The target is a DUF3168 domain-containing protein from Deinococcus.

Target sequence: MSGPYDVLADAYAALLELTERVYLPDQSLPDDETPLIRLDLIGWTDRARYGSASALTRIQVSVWANSLDAAISLHQQARERLVGLRYRPDGGGQLSDPDTKQFGWRADYRR

Starting nanobody, numbered sequentially along the chain: DVQLQASGGGSVQAGGSLRLSCVASQNIEDAYYIGWYRQVPGSQRERVALIVFSVIQYAGSVEGRFTISRDNAKNSIYLQMNNLKPEDSAVYYCRARGNNSYWGQGTQVTVSS

In silico complex, binder last:
């Protein structure tokens, strides 16, 4: 089924080369298995509506791990893959979950 | 538990064609990511052809010669390989992924000069 996820195809495939644990918003997360990557589409403009120069895709990549160092390290590898696909990093920051003691690193990307 | 059965490999002279098939034991209609990989002994498994959502991607070395397709009614994934070259010799593996990845057992393709 074609749809908004088509713009994510290359990012999803590239992140799956890093780990099997890559999840879209409509997929089930494992309960306790880390590290993992979430890939979210947070903004999208159909190129056909505006011509090629006005197309915009904004994604968010979040990595969760048992330590901040592991989350940052896997996120850095993800960033290298996304920059290779011409995504531009657009901010980010750490997350933590005090109840589970898991650590996250989240960044936005635009292309 | 999904099982993938790959078939269609064999020996062929350069310039020839083969068609690989991969049949799933269960419905794979919800798999967002399907494809074919290949591996030569001593090397990492490489992507050959993918369908991700509705977008098709090929490795540059096979583009124009290989065609991936799927038939959801038959729970099958195909790779048509034309104009084969000796460097295409490898074990070919199919993959289907929903929440988890499932891999075929591999089928050997050998292309002689």
């Amino acid at each position: 089924m074609s749809g908004p996820y088509d713009v994510l195809a290359d990012a999803y495939a590239a992140l799956l080369e890093l780990t099997e644990r890559v999840y879209l918003p409509d997929q089930s997360l494992p309960d306790d298995e880390t590290p993992l990557i979430r890939l979210d589409l947070i903004g999208w403009t159909d190129r056909a509506r505006y011509g090629s120069a006005s197309a915009l895709t904004r994604i968010q990549v979040s990595v969760w791990a048992n330590s901040l160092d592991a989350a940052i390290s896997l996120h850095q590898q993800a960033r290298e893959r996304l920059v290779g696909l011409r995504y531009r990093p657009d901010g980010g920051g750490q997350l933590s979950d005090p109840d589970t003691k898991q650590f996250g690193w989240r960044a936005d990307y635009r292309r | 538990d999904v099982q993938l059965q790959a078939s269609g490999g064999g020996s062929v002279q350069a310039g020839g064609s083969l068609r690989l098939s991969c049949v799933a034991s269960q419905n794979i209609e919800d798999a967002y990511y399907i494809g074919w990989y290949r591996q030569v002994p001593g090397s990492q498994r490489e992507r050959v052809a993918l369908i991700v959502f509705s977008v098709i991607q090929y490795a540059g070395s096979v583009e124009g010669r290989f065609t991936i397709s799927r038939d959801n009614a038959k729970n099958s994934i195909y790779l048509q390989m034309n104009n084969l070259k000796p460097e295409d010799s490898a074990v070919y593996y199919c993959r289907a992924r929903g929440n988890n990845s499932y891999w075929g057992q591999g089928t050997q393709v050998t292309v002689s000069s």

All structures and effects on binding described here were computed, and none was measured in an experiment.

## Tryptophan at 53

With tryptophan in place of Phe53, in the binder's CDR2, predicted affinity stayed about level with the starting design, which remained the reference. Phenylalanine had nestled against the target's Tyr5, Asp6, Leu8, Ala9, Tyr12 and Leu24. Tryptophan kept most of these neighbors, trading Asp6 for Met1, while the binder's Tyr32 shifted from the target's Tyr5 and Asp26 to Tyr12. This largely hydrophobic patch apparently had room for a bigger ring.

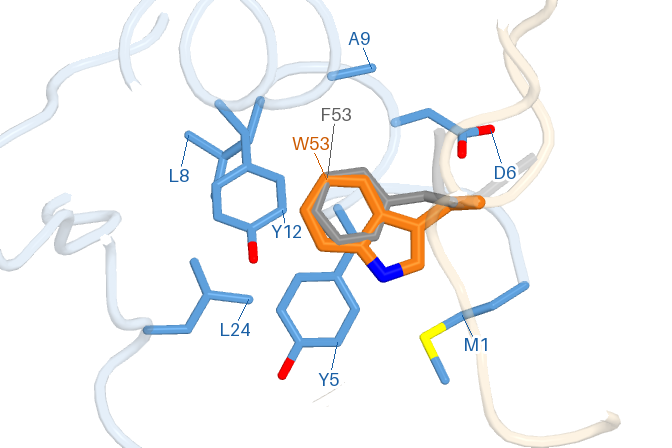
Tryptophan (new side chain, orange) in place of Phe53 (old, gray), with target residues including Tyr5, Tyr12 and Leu24 in blue. Only one of the repeated predictions is pictured each time, with dashes for its possible hydrogen bonds; the discussion ignores those that don't recur across predictions.

## Methionine at 97

Methionine in place of Arg97, in CDR3, decreased predicted affinity sharply and left no reliable model of the complex. Arginine had formed a salt bridge with the target's Glu20, hydrogen-bonded to Tyr12 and the backbone of Glu20 and Val22, and leaned on Leu16. Methionine can offer hydrophobic contact but none of those polar bonds, which probably explains the loss.

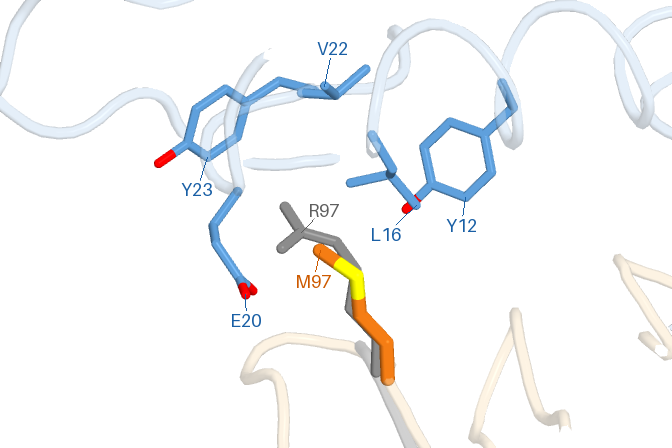
Methionine in place of Arg97, near the target's Tyr12, Leu16, Glu20 and Val22.

## Lysine at 53

Predicted affinity decreased steeply with lysine in place of Phe53, and the binder could not be placed with confidence. A flexible, charged chain was likely a poor substitute for a flat ring against the target's Tyr5, Tyr12 and Leu24.

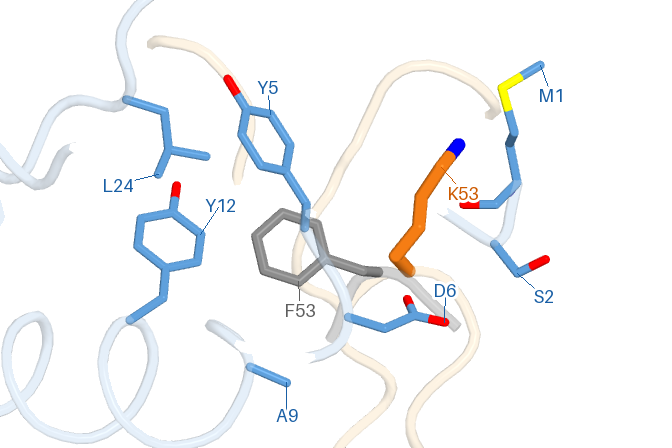
Lysine in place of Phe53, overlaid on the reference pose near the target's Tyr5, Tyr12 and Leu24.

## Tryptophan at 52

Tryptophan in place of Val52, in CDR2, brought a large decrease in predicted affinity. Valine had rested against Ala9 on the target's helix, and the variant had no dependable binding mode. So small a contact partner suggests a close approach to the helix, with little space for a double ring.

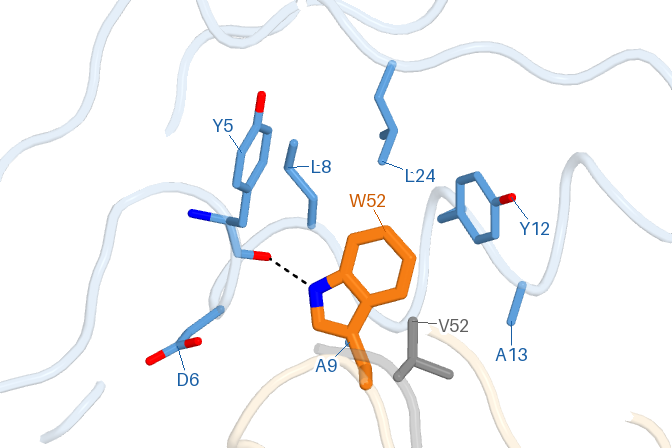
Tryptophan in place of Val52, near the target's Ala9, Tyr12 and Ala13.

## Threonine at 55

With threonine in place of Val55, also in CDR2, predicted affinity decreased. Both side chains touched the target's Asp6 and Ala9, and the only contact lost was between the binder's Tyr32 and the target's Tyr5. Threonine resembles valine in shape, so the cost may have come from putting a hydroxyl where a methyl group had been.

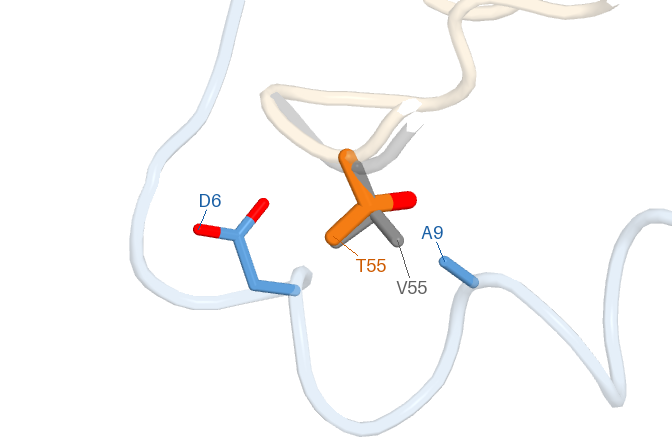
Threonine in place of Val55, beside the target's Asp6 and Ala9.

## Aspartate at 95

A large decrease in predicted affinity followed from aspartate in place of Arg95, in CDR3. Arginine had made a salt bridge with the target's Glu20. The edit put a negative charge near that acid, plausibly turning attraction into repulsion, and no trustworthy complex emerged.

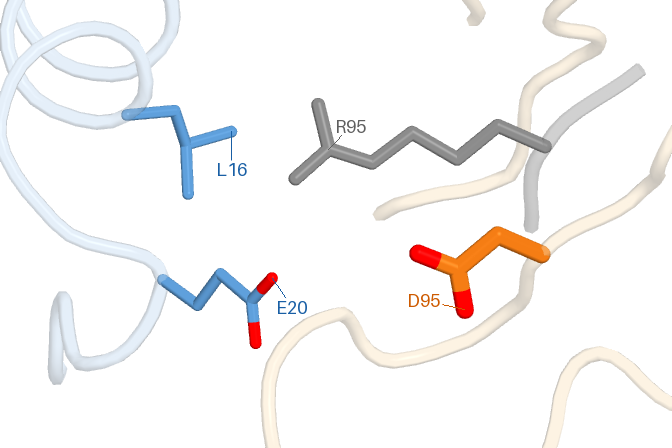
Aspartate in place of Arg95, with the target's Leu16 and Glu20.

## Methionine at 53

Methionine in place of Phe53 decreased predicted affinity greatly, leaving the binder's position uncertain. Methionine is hydrophobic, but it lacks the broad, rigid face that phenylalanine had presented to the target's Tyr5, Tyr12 and Leu24. Greasiness alone did not seem to be enough.

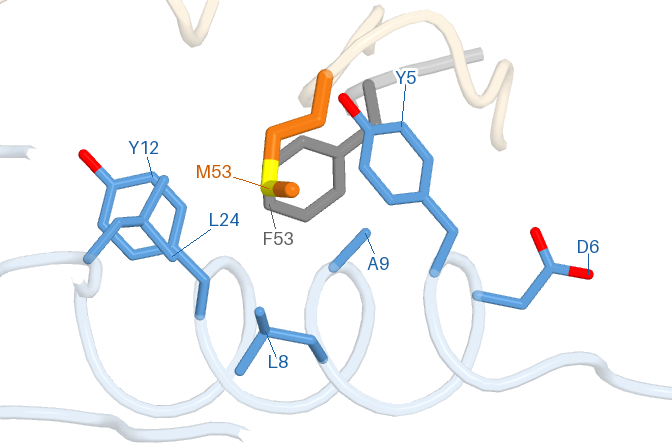
Methionine in place of Phe53, among the target's Tyr5, Leu8, Tyr12 and Leu24.

## Arginine at 54

Predicted affinity decreased with arginine in place of Ser54, in CDR2. Serine had hydrogen-bonded to the target's Asp6 through both its backbone and its hydroxyl. Arginine made no lasting contact despite its complementary charge, and the binder's Phe53 also lost touch with that aspartate. A short hydrogen-bond donor appeared to fit better than a long, charged one.

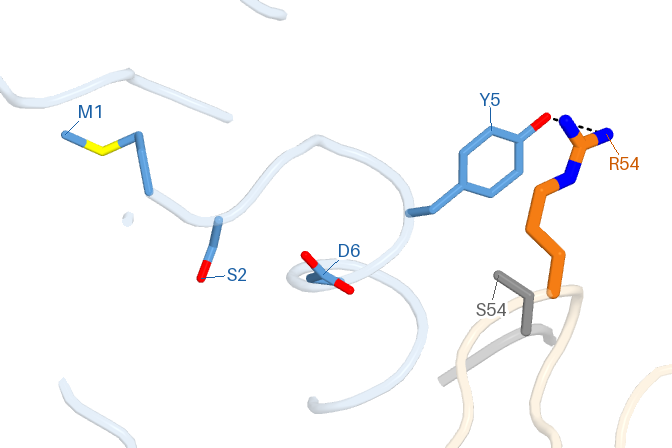
Arginine in place of Ser54, near the target's Tyr5 and Asp6.

## Histidine at 53

With histidine in place of Phe53, predicted affinity decreased heavily and no convincing complex was found. Histidine is aromatic, but its smaller, more polar ring was probably unable to reproduce phenylalanine's hydrophobic contact with the target's Leu8, Ala9 and Leu24.

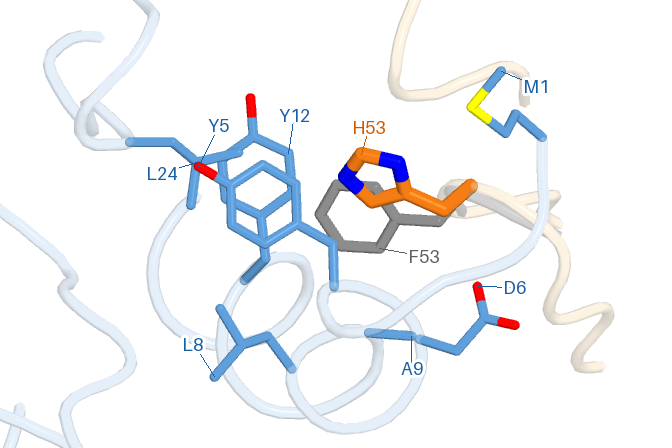
Histidine in place of Phe53, overlaid on the reference pose near the target's Tyr5, Leu8, Tyr12 and Leu24.

## Serine at 55

Serine in place of Val55 decreased predicted affinity. Where valine had sat snugly against the target's Asp6 and Ala9, serine only grazed them, and the binder's Tyr32 again left the target's Tyr5. Together with threonine, this suggested a preference for a nonpolar side chain here.

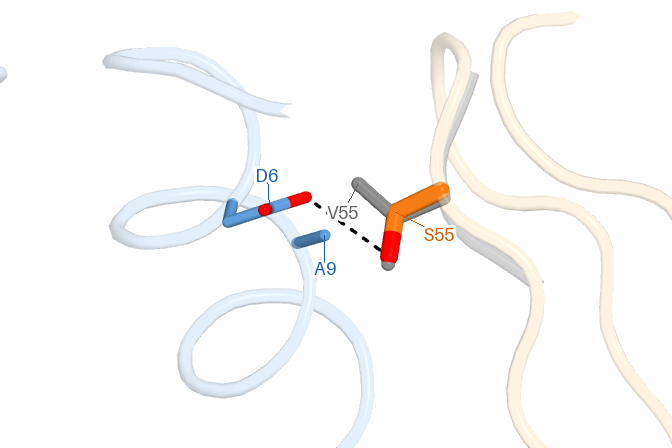
Serine in place of Val55, beside the target's Asp6 and Ala9.

## Leucine at 57

Leucine in place of Gln57, in CDR2, increased predicted affinity, and this variant became the reference. Glutamine had only brushed the target's Ala9, Asp10 and Ala13, whereas leucine settled against Asp10. The binder's framework residue Tyr37 gained contact with the target's Glu17, and its Tyr32 moved from the target's Tyr5 and Asp26 toward Tyr12 and Gln27. A closer fit along the helix may account for the gain.

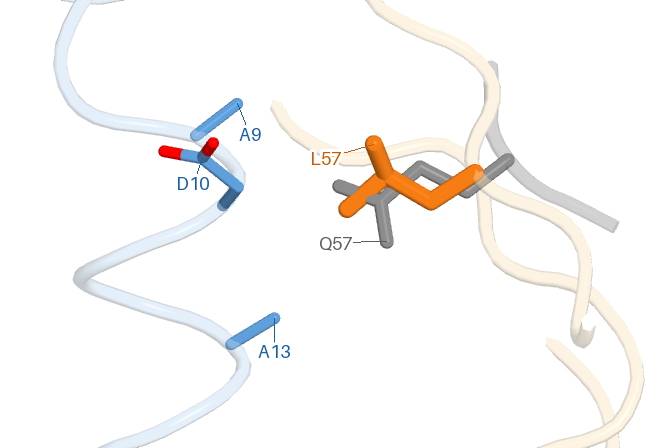
Leucine in place of Gln57, with the target's Ala9, Asp10 and Ala13.

## Asparagine at 53

On the new reference, asparagine in place of Phe53 caused a steep decrease in predicted affinity, and the docking became unreliable. A small polar amide presumably could not cover the surface that the ring had occupied, from the target's Tyr5 to Leu24.

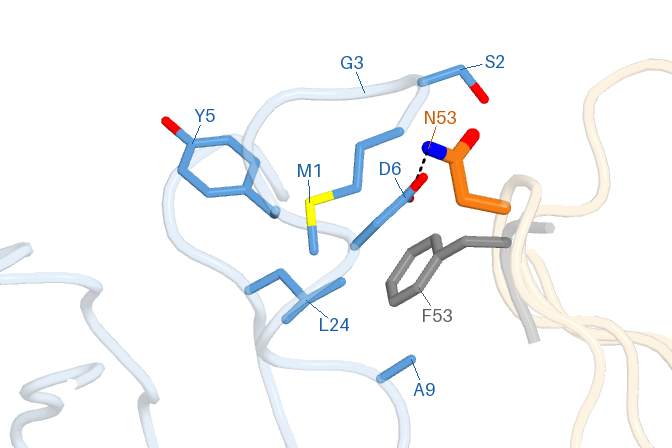
Asparagine in place of Phe53, near the target's Tyr5, Asp6, Ala9 and Leu24.

## Methionine at 53, with Leu57

Methionine in place of Phe53, now alongside Leu57, decreased predicted affinity by a wide margin. This time the complex could be modelled, and methionine reached the target's Tyr5, Ala9, Tyr12 and Leu24, though not Asp6. The binder's Tyr37 and Trp103 lost contacts with the target's Glu17 and Glu20, respectively. Touching much the same residues was apparently no substitute for a large ring.

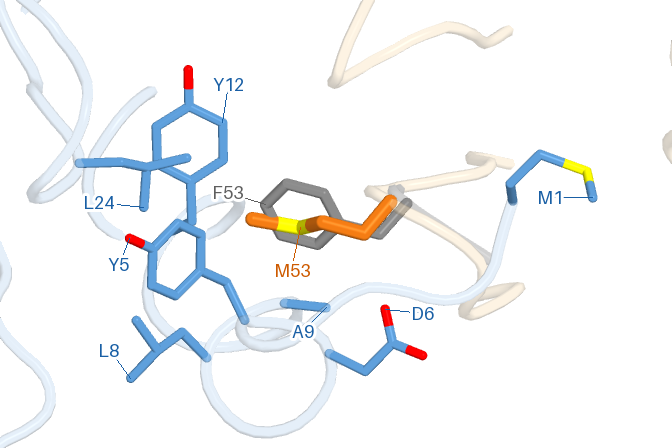
Methionine in place of Phe53, among the target's Tyr5, Ala9, Tyr12 and Leu24.

## Asparagine at 95

Predicted affinity decreased with asparagine in place of Arg95. The salt bridge to the target's Glu20 disappeared, and asparagine found no steady partner. The binder's Tyr37 also let go of the target's Glu17, and its Arg97 lost the bond to the target's Val22 backbone. As with aspartate, the long, positive side chain seemed to be missed.

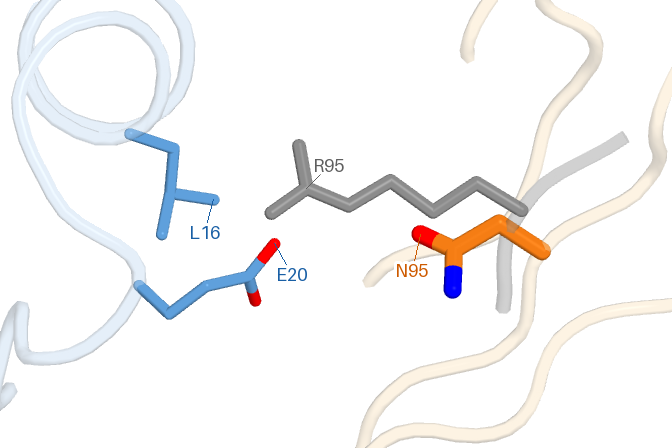
Asparagine in place of Arg95, with the target's Leu16 and Glu20.

## Phenylalanine at 32

Phenylalanine in place of Tyr32, in CDR1, left predicted affinity essentially unchanged, and the reference stood. The ring still lay against the target's Tyr12 and Leu24, but the hydrogen bonds to Tyr12 and Gln27 were gone. Those bonds probably contributed little, although other contacts shifted too, with the binder's Arg95 reaching the target's Leu16 and its Tyr37 leaving the target's Glu17.

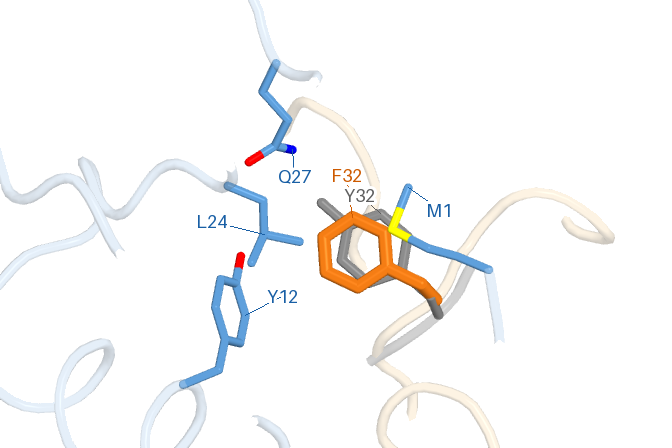
Phenylalanine in place of Tyr32, near the target's Tyr12, Leu24 and Gln27.

## Asparagine at 32

With asparagine in place of Tyr32, predicted affinity increased, making this variant, which also carried Leu57, the reference. Asparagine only skimmed the target's Tyr12, Leu24 and Gln27, which tyrosine had engaged directly. Meanwhile the binder's Asn99 regained a hydrogen bond to the backbone of the target's Ser28. A smaller residue may have let nearby loops settle, but the contacts do not fully explain the gain.

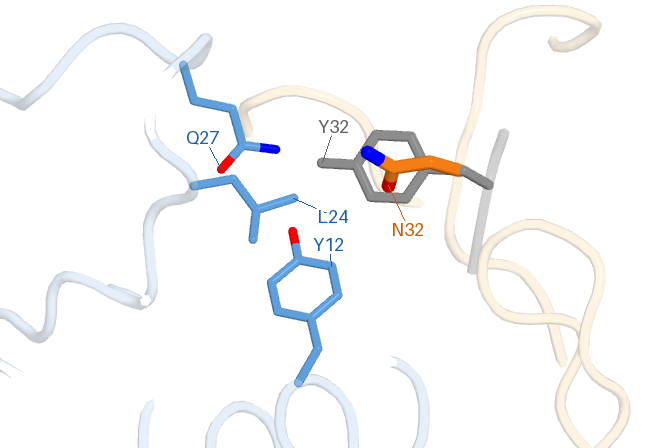
Asparagine in place of Tyr32, near the target's Tyr12, Leu24 and Gln27.

## Asparagine at 57

Asparagine in place of Leu57 decreased predicted affinity. Contact with the target's Asp10 was lost, and the binder's Tyr37 and Arg47 both gave up contacts with the target's Glu17. Like the original glutamine, this polar amide seemed to sit against the helix less well than leucine.

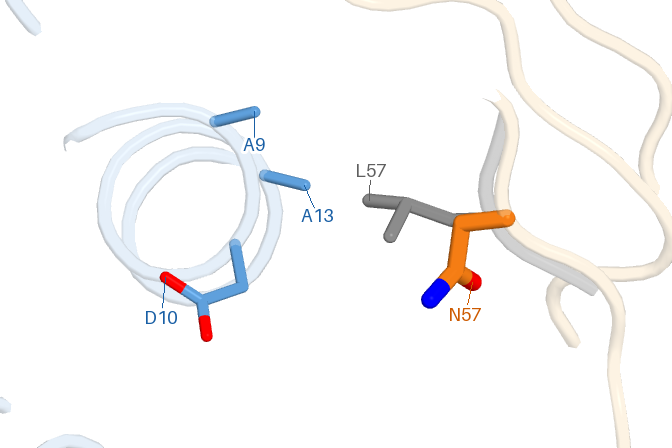
Asparagine in place of Leu57, with the target's Ala9, Asp10 and Ala13.

## Glutamine at 99

Predicted affinity held about steady with glutamine in place of Asn99, in CDR3, so the edit was not kept. Both amides hydrogen-bonded to the backbone of the target's Ser28, with the longer one resting on Ser28 instead of Gln27. This target loop appeared to accept either length.

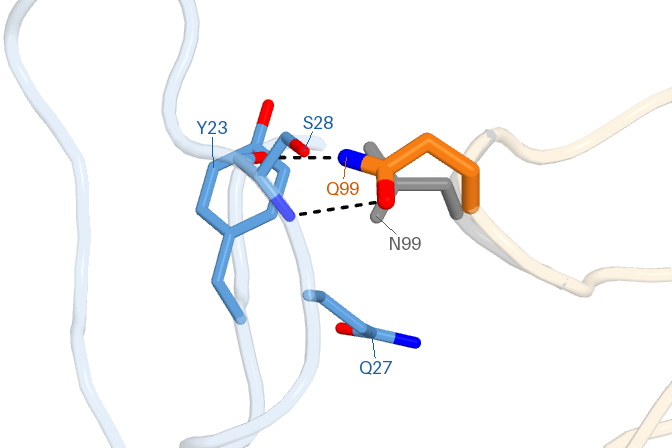
Glutamine in place of Asn99, near the target's Gln27 and Ser28.

## Threonine at 98

Threonine in place of Gly98, in CDR3, made little difference to predicted affinity and was not carried forward. The hydrogen bond to the target's Gln27 survived, as it came from the binder's backbone. The binder's Arg97 lost its salt bridge with the target's Glu20 at no clear cost, hinting that this arginine's other bonds carried much of its value.

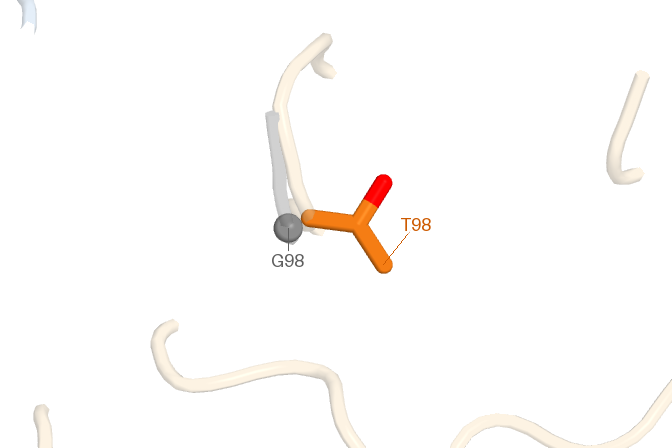
Threonine in place of Gly98, with no target residue close enough to be drawn.

## What the target wants

The best design combined leucine in place of Gln57 with asparagine in place of Tyr32. It had a confidently modelled interface and a large increase in predicted affinity over the start.

Final sequence: DVQLQASGGGSVQAGGSLRLSCVASQNIEDANYIGWYRQVPGSQRERVALIVFSVILYAGSVEGRFTISRDNAKNSIYLQMNNLKPEDSAVYYCRARGNNSYWGQGTQVTVSS

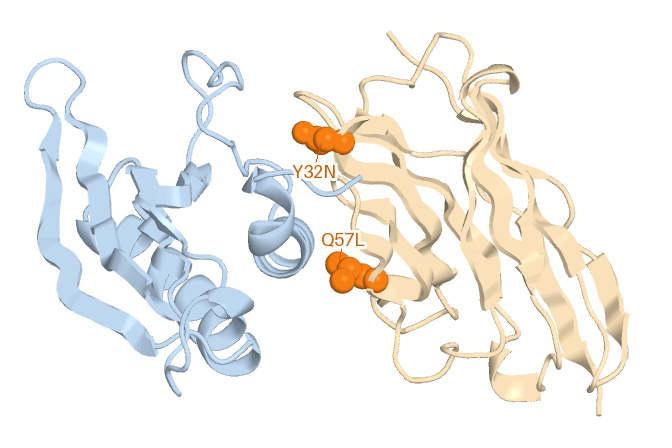
The final complex, with the target in pale blue, the binder in pale orange and the edited side chains, Asn32 and Leu57, as orange spheres.

Along the target's helix, the predictions favor a large, hydrophobic aromatic ring at binder position 53, either phenylalanine or tryptophan. Around it they favor valine at 52 and 55, serine at 54 to hydrogen-bond with the target's Asp6, and leucine at 57 against the target's Asp10. Near the target's Glu20, they favor arginine at both 95 and 97, the first for its charge and the second probably for its web of hydrogen bonds. At binder position 32, a small asparagine is favored over an aromatic ring, while 98 and 99 tolerated the edits tried.

The predictions argue against smaller polar or flexible side chains at 53, great bulk at 52, a long side chain at 54, polar replacements at 55 and 57, and the loss of either CDR3 arginine.